The target is the bacterial large ribosomal subunit protein uL18: MATARDRKRKKIRAKISGTSTRPRLSVFKSNTAIYAQLIDDEKASTLVSASGSDAGKVGQEIAKKAIAKKINKIVFDRGGYIYTGKILALAEGARKAGLKF

The starting antibody Fv, with heavy and light chains each numbered sequentially: VH: QVQLQQWGAGLLKPSETLSLTCAVYGGSRGIIVISWIRQPPGKGLEWIGEIFNNGHPTYNPSLKSRVTISVDTSKNQFSLKLSSVTAADTAVYYCARLSKDGNGTFYENWGQGTLVTVSS VL: DVVMTQSPLSLPVTPGEPASISCRSSQSLLGDDGYYSLDWYLQKPGQSPQLLIYLVSNRFSGVPDRFSGSGSGTDFTLKISRVEAEDVGVYYCMQGVGGQYTFGQGTKVEIK

This is the structural model for those sequences.
């Protein structure tokens, strides 16, 4: 049987989904780094990824990689994080580098 | 749901390379972050490093010169190599998956542990 | 490096009695998000560690409510309101600031 936490994660995933032309920007913050992926949920594949300790630079890097693949629109999945600190910095870096979301 | 299974050789001679593998089953299609953590017999836990499932490792500075953590993304298999082992590297080695809940980040899933003994 | 110091290192308890474990860090554990990055793990005999509490005071799913955590800054406490036989093992605090993870030395809880 699924826990309440498992049900919440499934509900969030059902609402946020990416495609090859508008992939999902997924983020994960550890104490050592921030990790980002652009995911095509229809193909269950990662299109590009970036990571590092500077969230703004990670945002810029993932955006540059996406644009090189002619992807400029994405769906942002902040993964349940509060939109402050490193998560905000990553999003701002991605927007400044040209991603639309 | 998520299960971690680990394997590798448990008996080494000094100067050899420790090599362990951790497979992740039942994980999501998204970001997977795996750490290696060790525990010398009768002692506490020491974090070795972590790796993102697209191959960007971060290491404990005290071990960085001898450690390599890697991933085979096609199999969701994560590897630890520790070169030039000595008796001080005798420990139970765990892989563990880092999860999040809200702003909390923690080790939710742990492998069963692998005892590695380095003969003196 | 952040040094985590636990006390006591050995804690014999009588079942039904309370227990308290202290964890002190060499620097503040306050993260950039305003949360203290301090977790508690239990390693029962012969088992892998398991999460009890994250972010100082949040009980992980399935952890009994007799476990509680508190603290701020550099000083943190795990409390067990009534120890049960299944609570024996080694308790570790873990910090997550400073770009790596470090554990306290562990507190061995055992029935006396």
């Amino acid at each position: 049987m699924a826990t309440a936490r498992d049900r919440k994660r499934k509900k969030i995933r059902a609402k946020i989904s990416g495609t090859s032309t508008r992939p999902r920007l997924s983020v994960f913050k550890s104490n050592t780094a921030i990790y980002a992926q652009l995911i095509d949920d229809e193909k269950a594949s990662t299109l590009v990824s970036a990571s590092g300790s500077d969230a703004g630079k990670v945002g810029q890097e993932i955006a540059k990689k996406a644009i090189a693949k002619k992807i400029n629109k994405i769906v942002f999945d902040r993964g349940g994080y509060i939109y402050t600190g490193k998560i905000l910095a990553l999003a701002e870096g991605a927007r400044k580098a040209g991603l639309k979301f | 749901q998520v299960q971690l299974q680990q394997w590798g050789a448990g008996l080494l001679k000094p100067s050899e390379t420790l090599s362990l593998t951790c497979a992740v089953y039942g994980g999501s299609r998204g970001i997977i972050v795996i750490s290696w953590i060790r525990q010398p017999p009768g002692k506490g836990l020491e974090w070795i490093g972590e790796i993102f499932n697209n191959g960007h490792p971060t290491y404990n500075p005290s071990l960085k010169s001898r450690v390599t953590i890697s991933v085979d993304t096609s199999k969701n298999q994560f590897s630890l190599k520790l070169s030039s082992v000595t008796a001080a590297d005798t420990a139970v080695y765990y892989c563990a998956r880092l999860s999040k809940d809200g702003n909390g980040t923690f080790y939710e899933n742990w492998g069963q542990g692998t005892l590695v003994t380095v003969s003196s | 490096d952040v040094v985590m110091t636990q006390s006591p290192l050995s804690l014999p308890v009588t079942p039904g009695e309370p227990a308290s474990i202290s964890c002190r860090s060499s620097q503040s554990l306050l993260g950039d998000d305003g949360y203290y990055s301090l977790d508690w793990y239990l390693q029962k005999p012969g088992q892998s560690p398991q999460l009890l509490i994250y972010l100082v005071s949040n009980r992980f799913s399935g952890v009994p409510d007799r476990f509680s955590g508190s603290g701020s800054g550099t000083d943190f406490t795990l409390k067990i309101s009534r120890v049960e036989a299944e609570d024996v093992g080694v308790y570790y605090c873990m910090q997550g600031v400073g770009g790596q993870y470090t554990f306290g030395q562990g507190t061995k809880v055992e029935i006396k």

Nothing here has been measured; all structures and effects on binding are a model's predictions.

Would heavy F106L with light Y35F be considered an affinity-maturing change to the starting design?

Result: No, predicted affinity erodes sharply. Heavy Phe106 originally just grazes target Arg5, while light Tyr35 rests against target Ile82. The mutations remove an aromatic ring from the former and a hydroxyl from the latter. The mutant cannot be placed reliably on the target, so the contacts cannot show which loss matters. The starting antibody remains the working design.

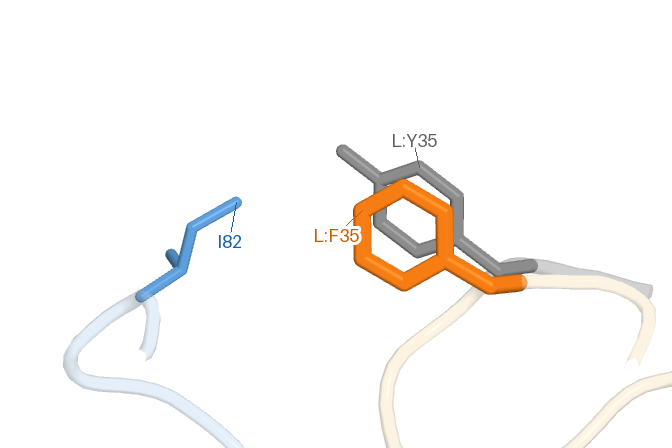
Light Y35F is overlaid on the earlier pose, with the old side chain gray, the new one orange and target Ile82 blue. The close-ups each come from a single predicted structure, whose polar contacts are dashed; the text follows the consensus of the predictions, so the two can differ.

For binding to the target, is the heavy D101Y/T105W mutant an upgrade or a downgrade?

Result: A large predicted downgrade. Heavy Asp101 has marginal contact with target Arg5, whereas heavy Thr105 touches target Phe28 and hydrogen-bonds to the backbone of Lys29. No dependable binding mode emerges for the mutant. Bulky aromatics may not fit where CDR-H3 runs so near the target's backbone.

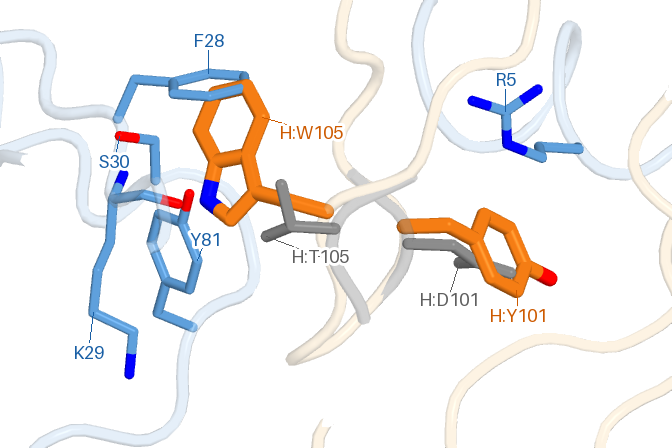
Heavy D101Y/T105W is overlaid on the earlier pose beside target Arg5, Phe28, Lys29, Ser30 and Tyr81.

Quick check on heavy F52I/T105M: gain, loss, or wash?

Result: A predicted loss. Heavy Phe52 in CDR-H2 spans target Tyr35, Gln37, Ser49 and Ser51, but isoleucine reaches only Tyr35. Heavy Met105 lies against target Lys29 and Ser30, without threonine's hydrogen bond to the backbone. Either the smaller footprint or the missing bond could be responsible.

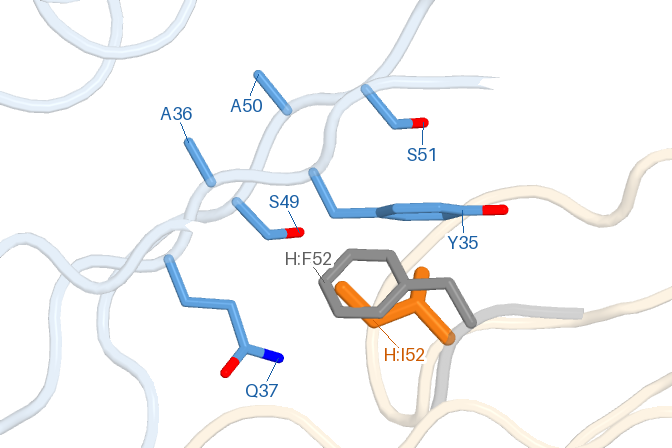
Heavy F52I is shown with target Tyr35, Gln37, Ser49 and Ser51.

Does heavy N54L with light V97Y mature affinity?

Result: No, predicted affinity stays about flat, and the working design is unchanged. Heavy Leu54 trades asparagine's hydrogen bond to target Ser49 for packing against Gln37 and Thr46, while heavy His56 gains a bond to target Ser51. These changes may cancel. Light Val97 only skims target Asn31, and tyrosine finds no lasting partner.

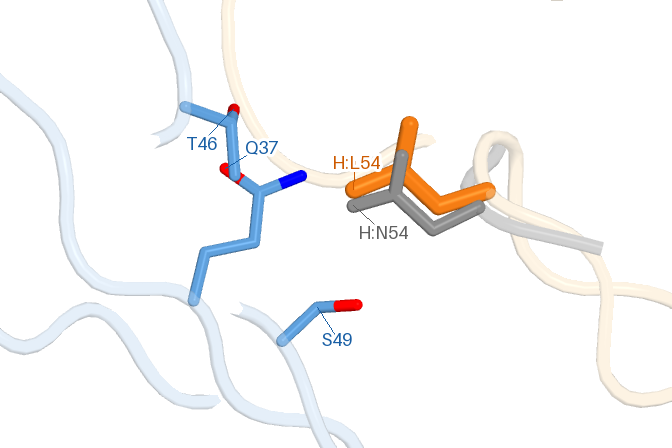
Heavy N54L is shown with target Gln37, Thr46 and Ser49.

Is heavy H56F/T105N an upgrade or a downgrade for binding?

Result: A predicted upgrade, and both mutations enter the working design. Heavy His56 contacts only target Ser51, while phenylalanine also covers Ala33, Tyr35 and Gly52. Small residues beside a tyrosine plausibly make a good seat for a nonpolar ring. Heavy Asn105 gives up contact with target Phe28 but, being short and polar, preserves the bond to the Lys29 backbone. Neither mutation is tested alone.

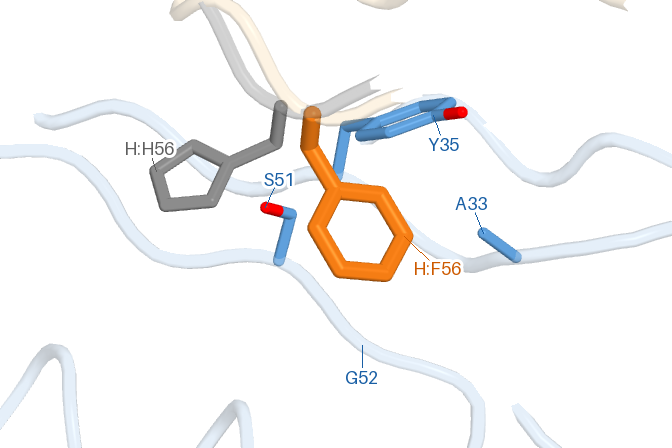
Heavy H56F is shown with target Ala33, Tyr35, Ser51 and Gly52.

Heavy V33F/L98Y: gain, loss, or wash?

Result: A large predicted loss. Heavy Val33 nestles against target Phe28 and Tyr35, and heavy Leu98 against target Phe28 and Ser30. With both enlarged, the model finds no convincing placement. The likely inference is that the space around target Phe28 suits compact aliphatic side chains and cannot take both rings.

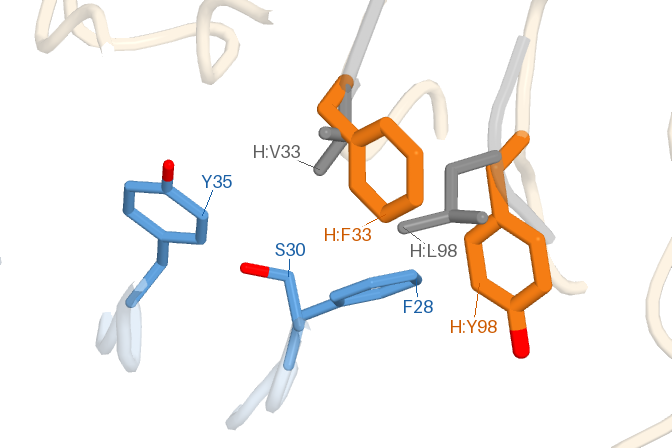
Heavy V33F/L98Y is overlaid on the earlier pose beside target Phe28, Ser30 and Tyr35.

Would heavy R29F/K100H count as affinity-maturing?

Result: Yes, predicted affinity improves, and both mutations are carried forward. Heavy Arg29 in CDR-H1 meets only target Ala44; phenylalanine adds Ile39 and Ser45, which suggests a patch receptive to nonpolar bulk. Heavy His100 retains lysine's contacts with target Phe28 and Tyr81, and hydrogen-bonds to Tyr81 instead of the Gly79 backbone. Elsewhere, heavy Asn53 and Asn54 gain bonds to target Gln37, and light Asp32 switches its salt bridge from target Lys29 to Lys86. The benefit cannot be divided between the mutations.

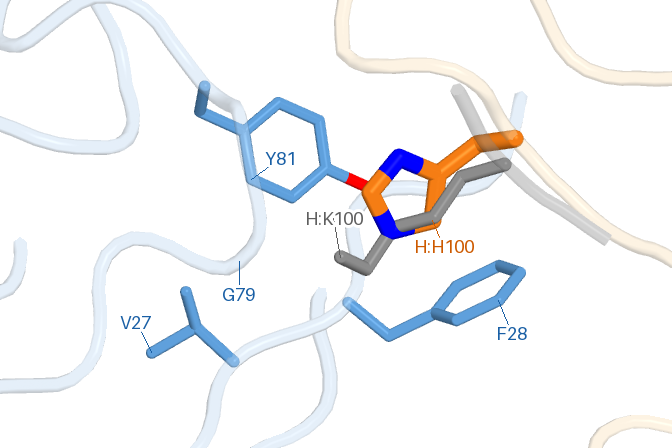
Heavy K100H is shown with target Val27, Phe28, Gly79 and Tyr81.

For binding, is heavy G30S with light D32Y an upgrade or a downgrade?

Result: A predicted downgrade. Neutral light Tyr32 forfeits the salt bridge to target Lys86 and makes no stable contact in return. Heavy position 30 stays at the fringe of the interface, but heavy Ile31 and Asn53 lose their hydrogen bonds to target Gln37. Glycine may permit a loop shape that supports those bonds.

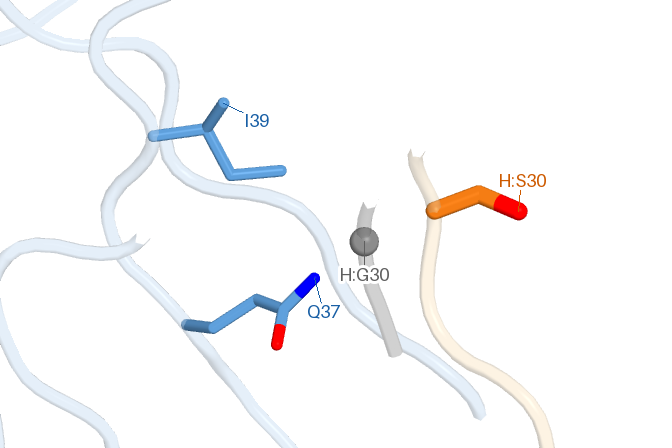
Heavy G30S is shown with target Gln37 and Ile39.

Quick check on heavy F52L/H100I: gain, loss, or wash?

Result: A severe predicted loss. Heavy Phe52 lies against target Tyr35 and its neighbors, and heavy His100 against target Phe28 and Tyr81. Aliphatic replacements remove both flat rings, along with histidine's hydrogen-bonding ability. That may be the cause, though the mutant's placement is too uncertain to reveal new contacts.

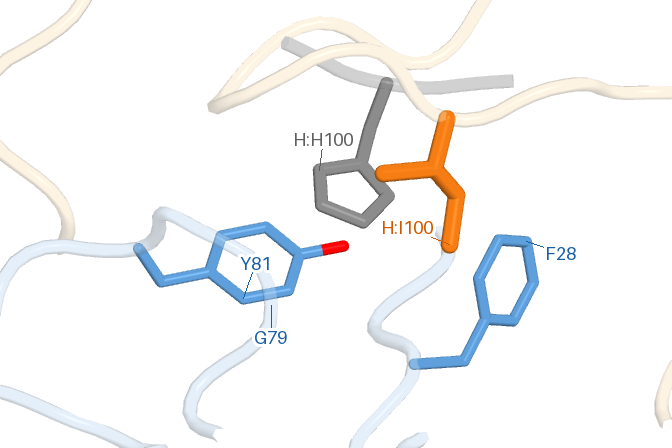
Heavy H100I is shown with target Phe28, Gly79 and Tyr81.

Is heavy E50Y/S99Y an affinity-maturing change?

Result: No, it erodes predicted affinity. Heavy Glu50 hydrogen-bonds to target Ser30, Thr32 and Tyr35, a cluster of hydroxyl-bearing residues well suited to a carboxylate. Tyrosine drops the Tyr35 bond, while heavy position 99 still only brushes target Phe28. The antibody shifts, perhaps to accommodate the bulk, and heavy Val33 and Trp47 lose contact with target Tyr35 and Thr32, respectively.

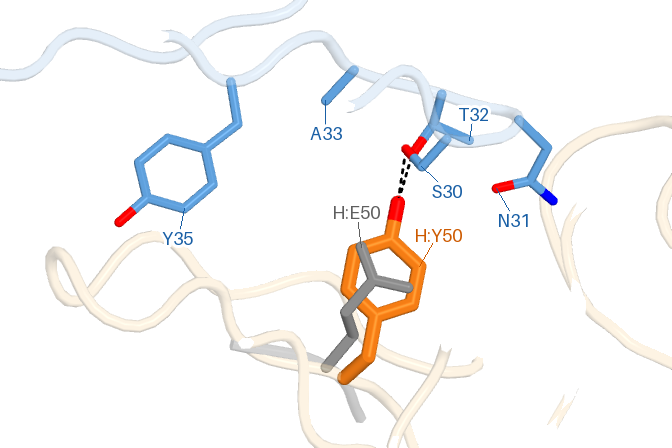
Heavy E50Y is shown with target Ser30, Thr32 and Tyr35.

Is the heavy I31L/L98R mutant an upgrade or a downgrade?

Result: A steep downgrade in modelled binding. Heavy Ile31 fits against the target's strands at Ser26, Val27, Phe28, Tyr35 and Gln37, and bonds to Gln37 through its own backbone. Leucine, branched differently, loses that bond and the Ser26 and Val27 contacts. Heavy Arg98 hardly reaches target Phe28, where leucine sat. Both poorer shape and a charge in a nonpolar setting may contribute.

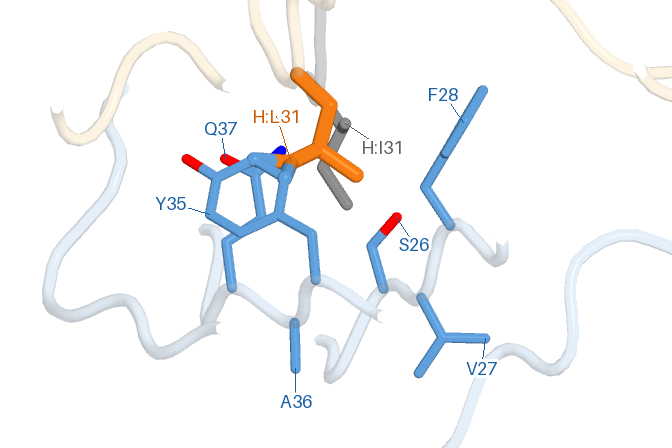
Heavy I31L is shown with target Ser26, Val27, Phe28, Tyr35 and Gln37.

What about heavy F29M/F52L: gain, loss, or wash?

Result: A large computed loss. Heavy Met29 keeps target Ile39 and Ala44 but loses Ser45, and heavy Leu52 keeps target Tyr35 and Gln37 but loses Ser49 and Ser51. New hydrogen bonds from the heavy Met29 backbone to target Arg13 and Arg24 apparently cannot replace the broad coverage of the rings.

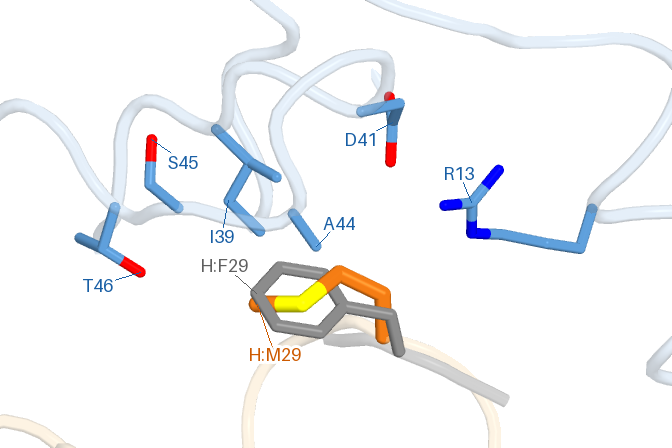
Heavy F29M is shown near target Arg13, Ile39, Ala44 and Ser45, with the old binder overlaid on the new pose.

Would light D33N be considered affinity-maturing?

Result: Yes, predicted affinity rises, and this lone mutation joins the working design. Light Asp33 in CDR-L1 forms a salt bridge with target Lys29 in the starting antibody, but by this stage scarcely touches it. Asparagine removes the charge while keeping the size, and has no persistent target contact. Light Asp32 also loses its bridge to target Lys86, so the contacts do not explain the improvement.

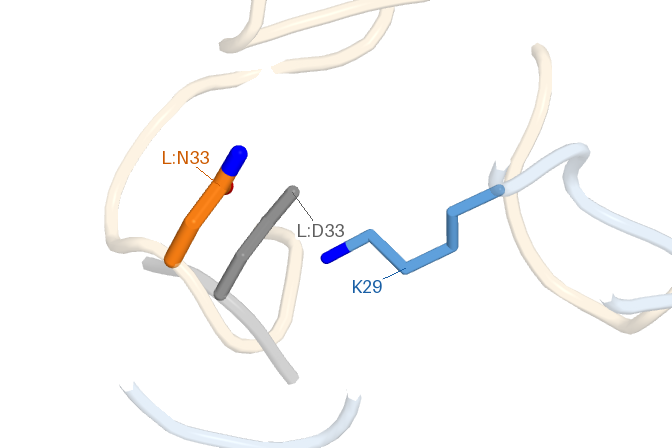
Light D33N is shown with target Lys29.

For binding, is heavy H100L with light G99N an upgrade or a downgrade?

Result: A major predicted downgrade. In the working design, heavy His100 contacts target Phe28 and Tyr81, and its backbone bonds to target Arg5. Leucine retains only Phe28, and heavy Asn53 and Asn54 also lose their bonds to target Gln37. Light position 99 skims target Asn31 and Thr32 either way. This points toward the histidine, although replacing glycine could also strain CDR-L3.

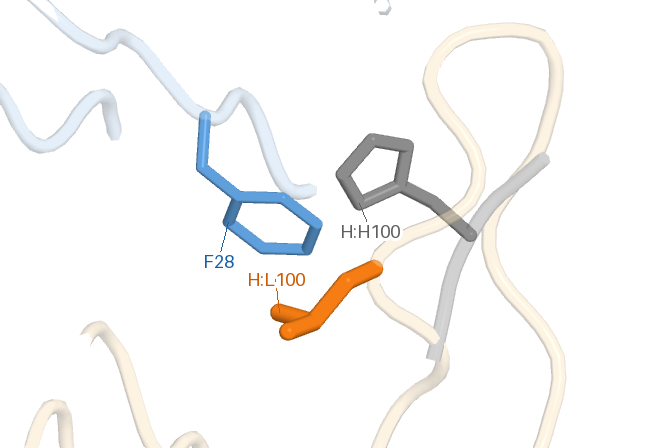
Heavy H100L is shown beside target Phe28, with the old binder overlaid on the new pose.

Quick check on heavy E50V/N54H: gain, loss, or wash?

Result: A predicted loss. The nonpolar side chain of heavy Val50 cannot make glutamate's hydrogen bonds to target Ser30, Thr32 and Tyr35, and heavy Thr58 loses its bond to target Thr32. Heavy His54 keeps the bond to target Gln37 and adds contact with Thr46, so the dismantled polar network seems the likelier cause.

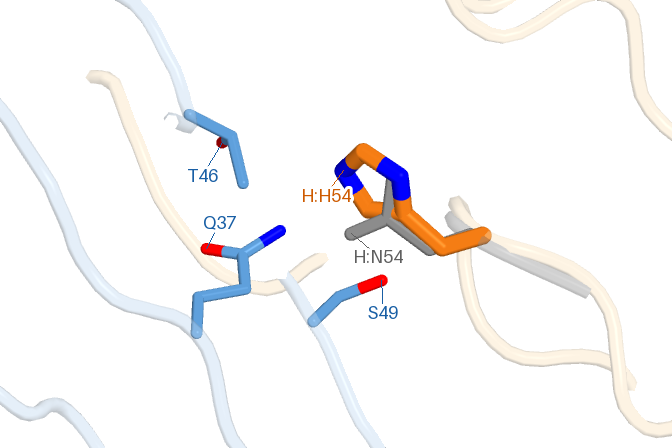
Heavy N54H is shown with target Gln37, Thr46 and Ser49.

The best design overall carries heavy R29F/H56F/K100H/T105N and light D33N, has a confidently modelled interface, and is predicted to bind far better than the start: VH: QVQLQQWGAGLLKPSETLSLTCAVYGGSFGIIVISWIRQPPGKGLEWIGEIFNNGFPTYNPSLKSRVTISVDTSKNQFSLKLSSVTAADTAVYYCARLSHDGNGNFYENWGQGTLVTVSS VL: DVVMTQSPLSLPVTPGEPASISCRSSQSLLGDNGYYSLDWYLQKPGQSPQLLIYLVSNRFSGVPDRFSGSGSGTDFTLKISRVEAEDVGVYYCMQGVGGQYTFGQGTKVEIK

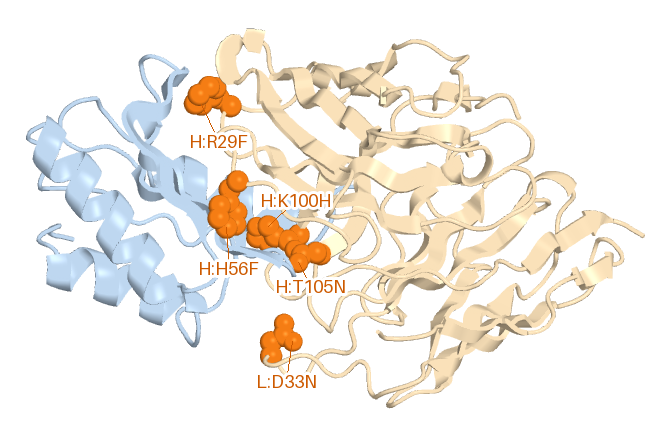
The final complex is shown with the target pale blue, the binder pale orange and the side chains that differ from the start as orange spheres.

For this face of uL18, the predictions favor an interface carried mainly by the heavy chain. At its center, aliphatic heavy Ile31, Val33 and Leu98 surround target Phe28. Rings are favored around that core: heavy Phe29 by target Ile39 and Ala44, heavy Phe52 on target Tyr35 and Ser51, heavy Phe56 over target Ala33, Ser51 and Gly52, and heavy His100 against target Phe28 and Tyr81.

The favored polar partners are heavy Glu50 for target Ser30, Thr32 and Tyr35, heavy Asn53 and Asn54 for target Gln37, and heavy Asn105 for target Asn31 and the Lys29 backbone. Light Gly96 and Tyr101 also hold target Asn31, and neutral asparagine is preferred to aspartate at light position 33.

Most mutations come in pairs, so preferences at single positions are largely inferred. With that caution, the predictions argue against crowding the core or adding charge to it, replacing the rings at heavy 29, 52 and 100 with nonaromatic side chains, disturbing the heavy Glu50 network, or placing a large hydrophobic residue at heavy 105.